Researcher: The target is a phage protein with this sequence: MIFVFEFMNDEFDYAIFNALHNPDLNEFNEMFSDALSMSEEYCGECQRVCVTVFENKEKTYEELFFDANKATEWFLERGFA

The starting minibinder is: SVRIIKATVTKNGPDASVLLEFEKGEVQVLIDLILITEKNIADEKEVILPKGDSSVTVDFKNKGDLKKATVEVLEEN

The predicted pose of the binder on its target:
Amino acid sequence: MIFVFEFMNDEFDYAIFNALHNPDLNEFNEMFSDALSMSEEYCGECQRVCVTVFENKEKTYEELFFDANKATEWFLERGFA
Amino acid sequence: SVRIIKATVTKNGPDASVLLEFEKGEVQVLIDLILITEKNIADEKEVILPKGDSSVTVDFKNKGDLKKATVEVLEEN
């Protein structure tokens, strides 16, 4: 599984940040926090991160988050860890 | 760590070229450059980001409807 992280920039477009191959919970949380920090740096108060998941090279999830706790809940609920 | 500024995909017939722009760093970085279509990962290639550079161009052959590219950092030296 590949997780692709995009953050909202100061032009209200999603900018590519990074990807992770088969992350555990800690790796996911660290990357998400970094992406969210980038969004805050560029957009100030309109922080947003889009997480896209590819399984066997096929998109399976695409989720938008405003909150790190919500992203953690989603990661755990899906059973990725 | 390396900060990726932009990844620009340019189509040349059946082929594609990716211009990767990043902040100049103090160390060499190994990345996995990942090409994405609307619904799929189309290709991946390991790429070296040289110390002191701010861009690289990577060529891909026989790629279809590419939409964008992203990066996974594999190693920093």

Modeller: All structures and outcomes here come from computed predictions of the interface, with nothing measured in an assay.

Researcher: What does Ile41Trp+Val73Thr do to the binder?

Modeller: Predicted binding is greatly reduced. In the binder, loop residue Ile41 lies against the target's Ile2, Phe54 and Lys57, with a backbone hydrogen bond to Lys57, while Val73 on strand 6 grazes target Asn18. The variant has no reliable placement. Tryptophan may be too bulky, but the two changes cannot be separated.

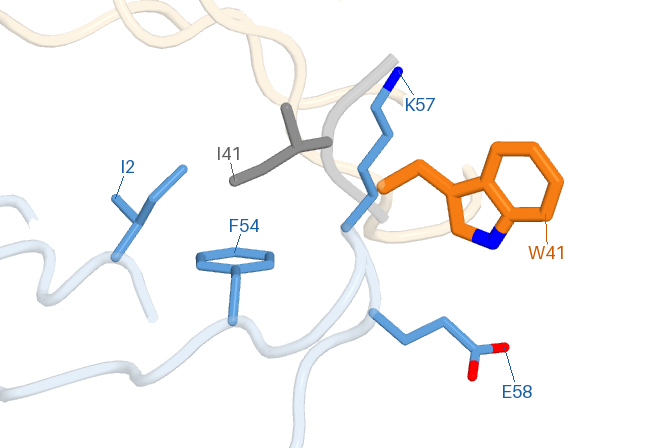
Ile41Trp, with the old side chain gray, the new one orange, and target Ile2, Phe54, Lys57 and Glu58 blue. Throughout, dashed lines are the polar contacts of just the one model drawn; the text counts only contacts that most of the models share.

Researcher: And Ile34Val, on strand 3?

Modeller: This is expected to be a weaker binder. Ile34 touches target Ile2, whereas valine, one carbon smaller, keeps no consistent contact, probably for lack of reach.

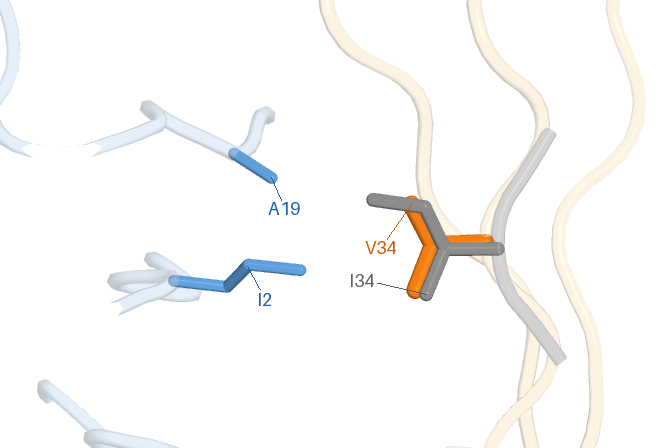
Ile34Val beside target Ile2 and Ala19.

Researcher: What about Glu72Asp, on strand 6?

Modeller: Predicted binding improves, so this becomes the parent, the design that further changes build on and are compared with. Both acids rest against target Ala19, Leu20 and His21 and hydrogen-bond to the His21 backbone, but aspartate adds another hydrogen bond to that histidine. Binder Asp32 and Ile34 also gain contact with it, although binder Arg3 loses a salt bridge to target Glu41. The shorter acid seems to let several residues gather around the histidine.

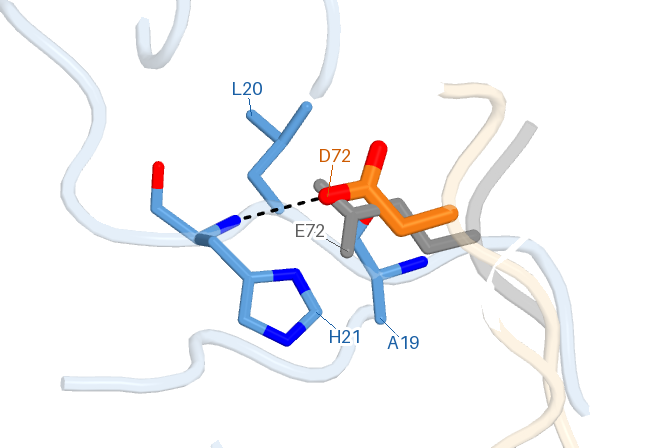
Glu72Asp with target Ala19, Leu20 and His21.

Researcher: How does Ala69Ser+Asp72Ile fare?

Modeller: It is expected to be a much weaker binder. Ala69, also on strand 6, only brushes target Ile16, while isoleucine at 72 lacks aspartate's hydrogen-bonding oxygens. That loss is a plausible cause, but the changes come together and the variant's docking is uncertain.

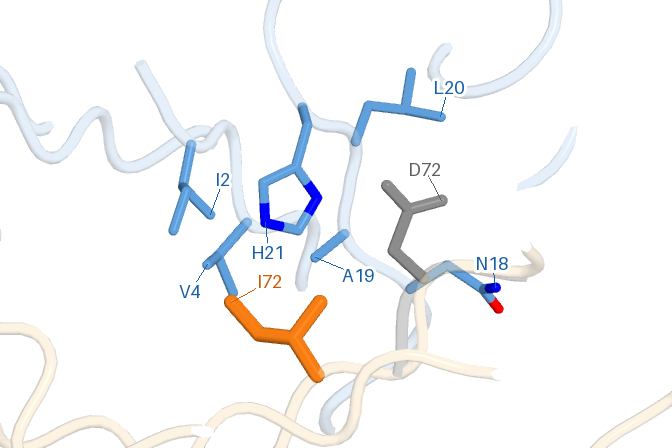
Asp72Ile overlaid on the parent's pose, near target Ala19, Leu20 and His21.

Researcher: What happens with Glu38Ile, in a loop?

Modeller: Predicted binding drops sharply. Glu38 hydrogen-bonds to target Lys59 through its backbone, which isoleucine could in principle also do, yet no dependable complex emerges. The contacts do not explain this.

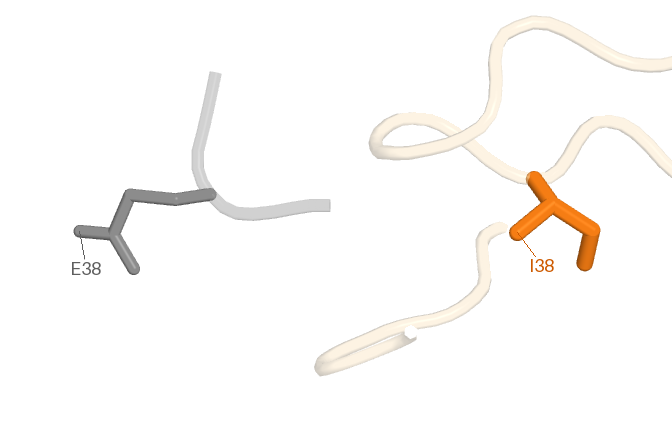
Glu38Ile overlaid on the parent's pose, with no target residue close enough to draw.

Researcher: And Ile41Leu+Asp72Phe?

Modeller: A far weaker binder is expected. In the parent, Ile41 meets target Phe54 and Lys57, and Asp72 bonds to target His21; the variant cannot be placed with confidence. Leucine branches differently, and phenylalanine replaces a small acid with a large nonpolar ring, so either could spoil the fit.

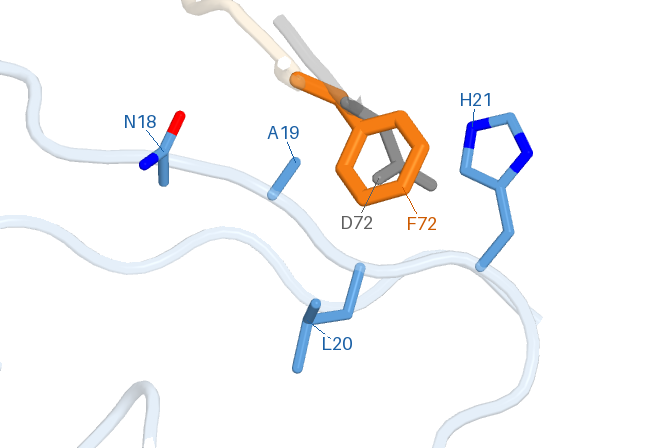
Asp72Phe with target Asn18, Ala19, Leu20 and His21.

Researcher: What does the round with Ile34Ser+Ile41Asp give?

Modeller: Greatly reduced predicted binding. The parent's Ile34 leans on target His21, and its Ile41 on target Phe54 and Lys57. Small polar replacements presumably sacrifice that nonpolar packing, though there is no trustworthy pose and neither change is isolated.

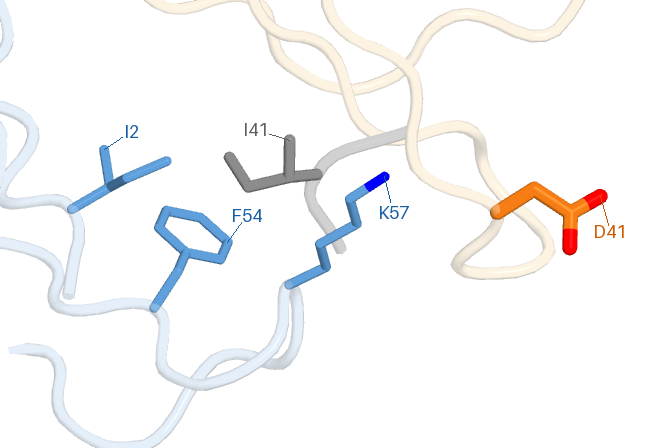
Ile41Asp overlaid on the parent's pose, with target Ile2, Phe54 and Lys57.

Researcher: What about Glu44Ser, on strand 4?

Modeller: This is expected to bind much more weakly. Glu44 hydrogen-bonds to target His21, while serine makes no lasting contact. Its hydroxyl can form hydrogen bonds, but probably falls short of the histidine.

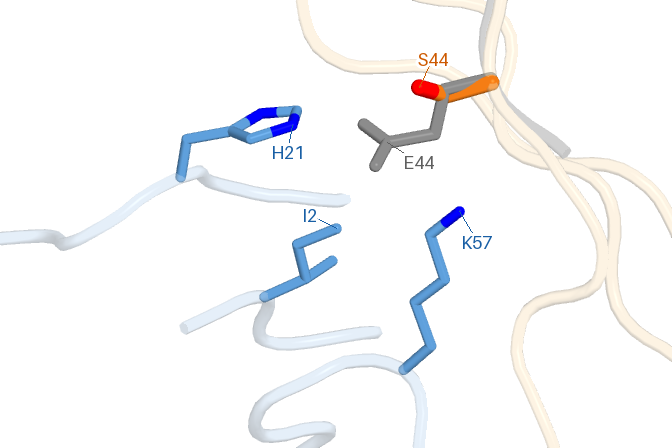
Glu44Ser with target Ile2, His21 and Lys57.

Researcher: And Asp72Pro?

Modeller: Predicted binding falls steeply, and the binder's position becomes uncertain. Proline cannot reproduce aspartate's side-chain bonding to target His21, and its ring may also distort the strand.

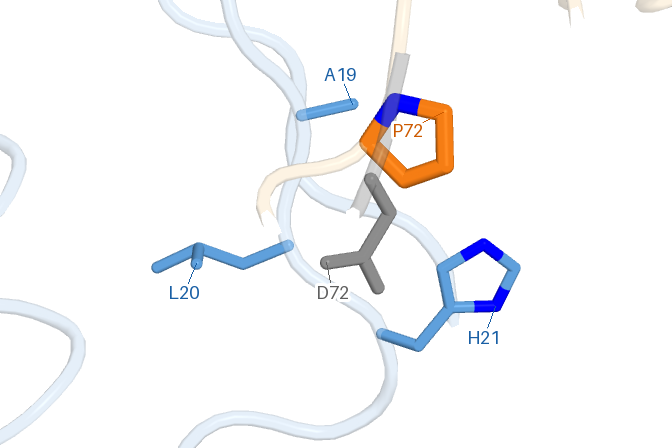
Asp72Pro beside target Ala19, Leu20 and His21.

Researcher: How about Asp72Gly?

Modeller: It is expected to be a far weaker binder. The pose shifts, leaving Gly72 just grazing target Phe17. Binder Val73 and Leu74 pick up contacts with target Ala19, but Asp32 and Ile34 let go of target His21. This suggests that aspartate helps set the strand's alignment.

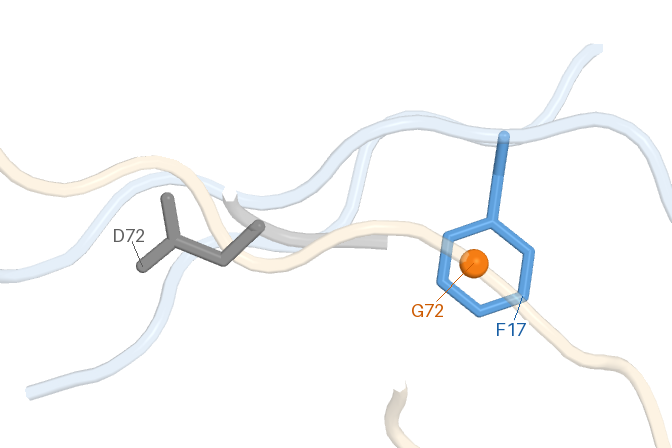
Asp72Gly near target Phe17, with the parent overlaid on the variant's pose.

Researcher: What does Gly25Leu do, in a loop?

Modeller: Predicted binding is greatly improved, making this the new parent. Neither residue holds a contact with the target, so the effect appears indirect, perhaps through a less flexible loop. Elsewhere, binder Arg3 gains packing against target Met31 and a salt bridge to target Asp34, and the backbone of binder Ile4 bonds to target Asn18. Binder Glu38 loses its bond to target Lys59.

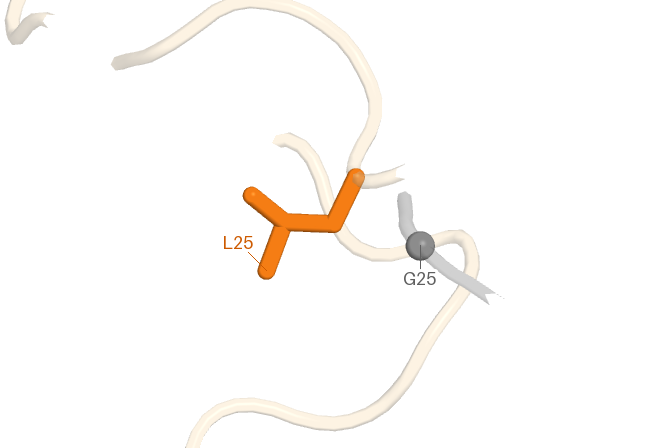
Gly25Leu, with no target residue near enough to show.

Researcher: And Asp72Thr on that parent?

Modeller: Predicted binding is much reduced. Threonine still touches target Ala19 and His21, but trades the bonds to His21 for one to the Ala19 backbone, and binder Ile34 loses the histidine too. Being small and polar is apparently not enough.

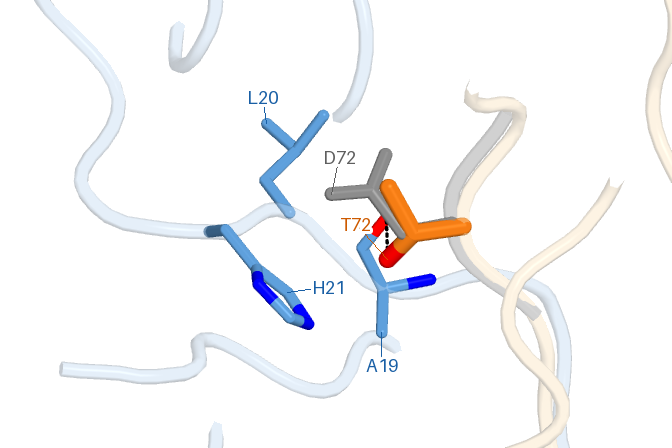
Asp72Thr with target Ala19, Leu20 and His21.

Researcher: What about Asp72Leu?

Modeller: A much weaker binder is expected. Leucine sits against target Ile2, Leu20 and His21 without hydrogen bonds. Binder Glu38 regains its bond, but Arg3 and Ile4 lose contacts. Since leucine roughly matches aspartate in shape, the carboxylate is probably what matters.

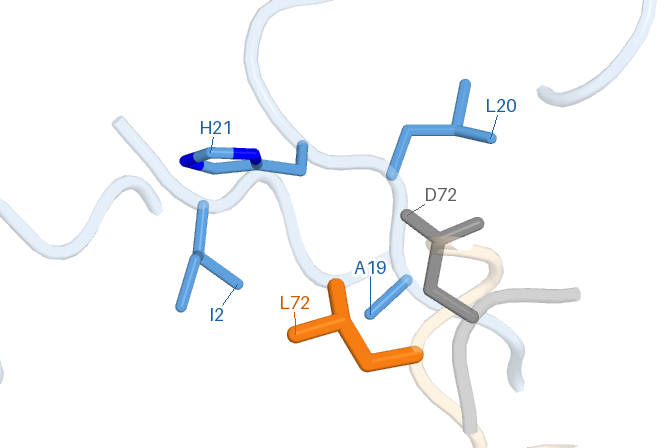
Asp72Leu among target Ile2, Ala19, Leu20 and His21.

Researcher: How does Ala7Phe, on strand 1, turn out?

Modeller: Predicted binding is far lower. Ala7 lightly touches target Ile16, and the variant has no convincing docked arrangement. There may be no room for an aromatic ring.

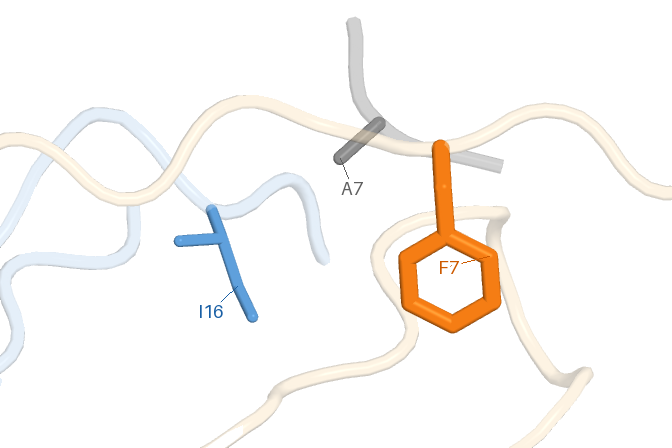
Ala7Phe beside target Ile16.

Researcher: And Ile41Lys?

Modeller: It is expected to be a weaker binder. Lysine forms a salt bridge with target Glu58, leaving the Ile2, Phe54 and Lys57 patch. Binder Ala42 takes over the Phe54 contact and the Lys57 backbone bond, while binder Lys39 and Ile4 lose backbone bonds. The charge pair apparently does not repay the lost hydrophobic fit.

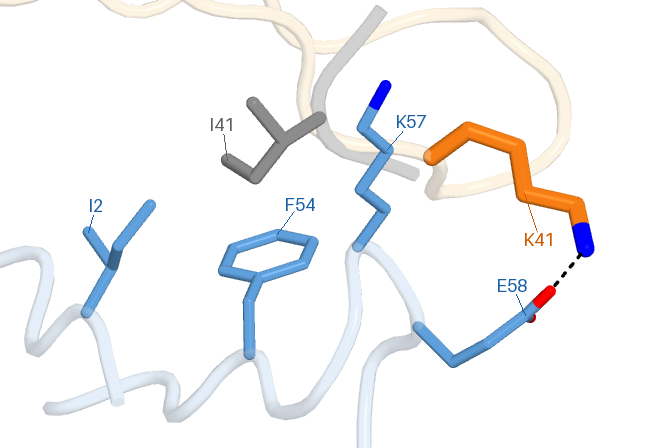
Ile41Lys with target Ile2, Phe54, Lys57 and Glu58.

Researcher: What comes of Asp32Tyr, on strand 3?

Modeller: A large reduction in predicted binding. Asp32 touches and hydrogen-bonds to target His21, whereas tyrosine finds no stable contact. A compact acid seems to suit the histidine better than a long aromatic side chain.

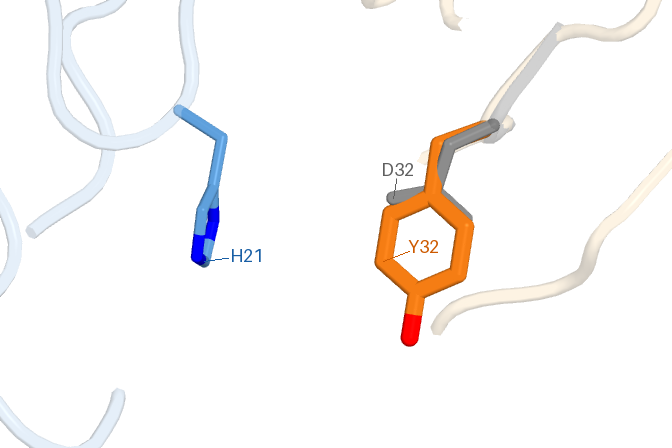
Asp32Tyr near target His21.

Researcher: And Ile4Leu+Asn40Gly, both in loops?

Modeller: This is expected to be a stronger binder, and both changes are kept. Leu4 preserves the packing against target Phe17 and the backbone bond to target Asn18. Gly40 gives up asparagine's bond to the target's Lys57 backbone and only skims Phe54 and Lys57, while binder Lys39 loses its bond to target Lys59. These contacts do not account for the gain, and neither change can be credited alone.

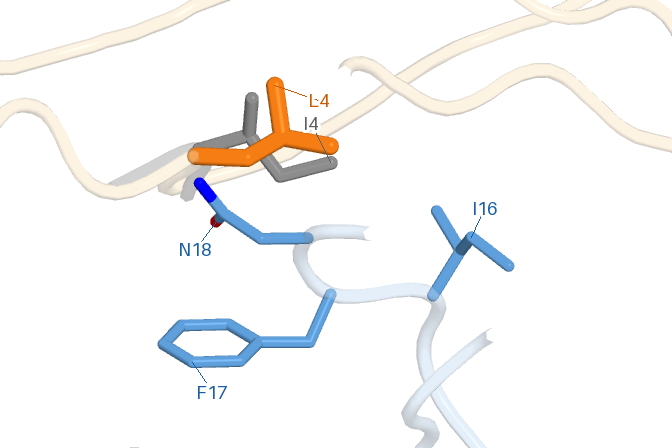
Ile4Leu with target Ile16, Phe17 and Asn18.

Researcher: Which design is best overall?

Modeller: The one carrying Ile4Leu+Gly25Leu+Asn40Gly+Glu72Asp. Its interface is confidently modelled, and it is expected to be a far stronger binder than the start. Its sequence is: SVRLIKATVTKNGPDASVLLEFEKLEVQVLIDLILITEKGIADEKEVILPKGDSSVTVDFKNKGDLKKATVDVLEEN

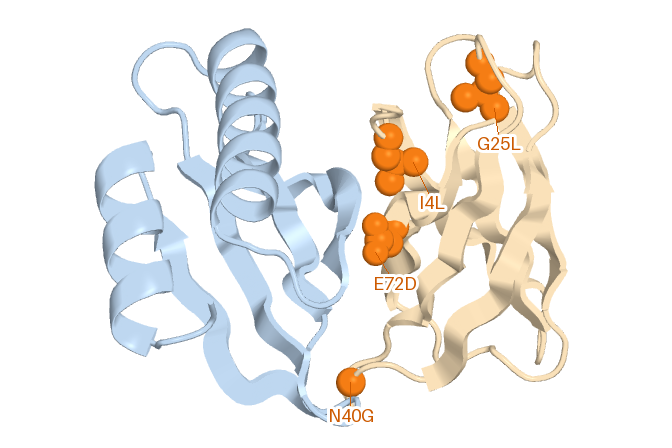
The final complex, with the target pale blue, the binder pale orange, and side chains that differ from the start as orange spheres.

Researcher: So what does this target want from a binder?

Modeller: The predictions favor acids around target His21: aspartate at binder positions 72 and 32 and the longer glutamate at 44, with Ile34 packing alongside. They also favor a hydrophobic isoleucine at 41 against target Ile2, Phe54 and Lys57.

Other modelled contacts involve positions no round varies. Binder Val71 pairs backbones with target Ala19, Ile36 and Thr70 cover target Val4, and Lys68 and Arg3 supply positive charges, the former for target Glu6 and the latter for target Glu30 and Asp34. In the loops, the predictions favor Leu25, and Leu4 together with Gly40.

They argue against nonpolar residues, glycine, proline or threonine at 72, aromatic rings at 7 or 32, shorter side chains at 34 or 44, a charge at 41, and isoleucine at 38.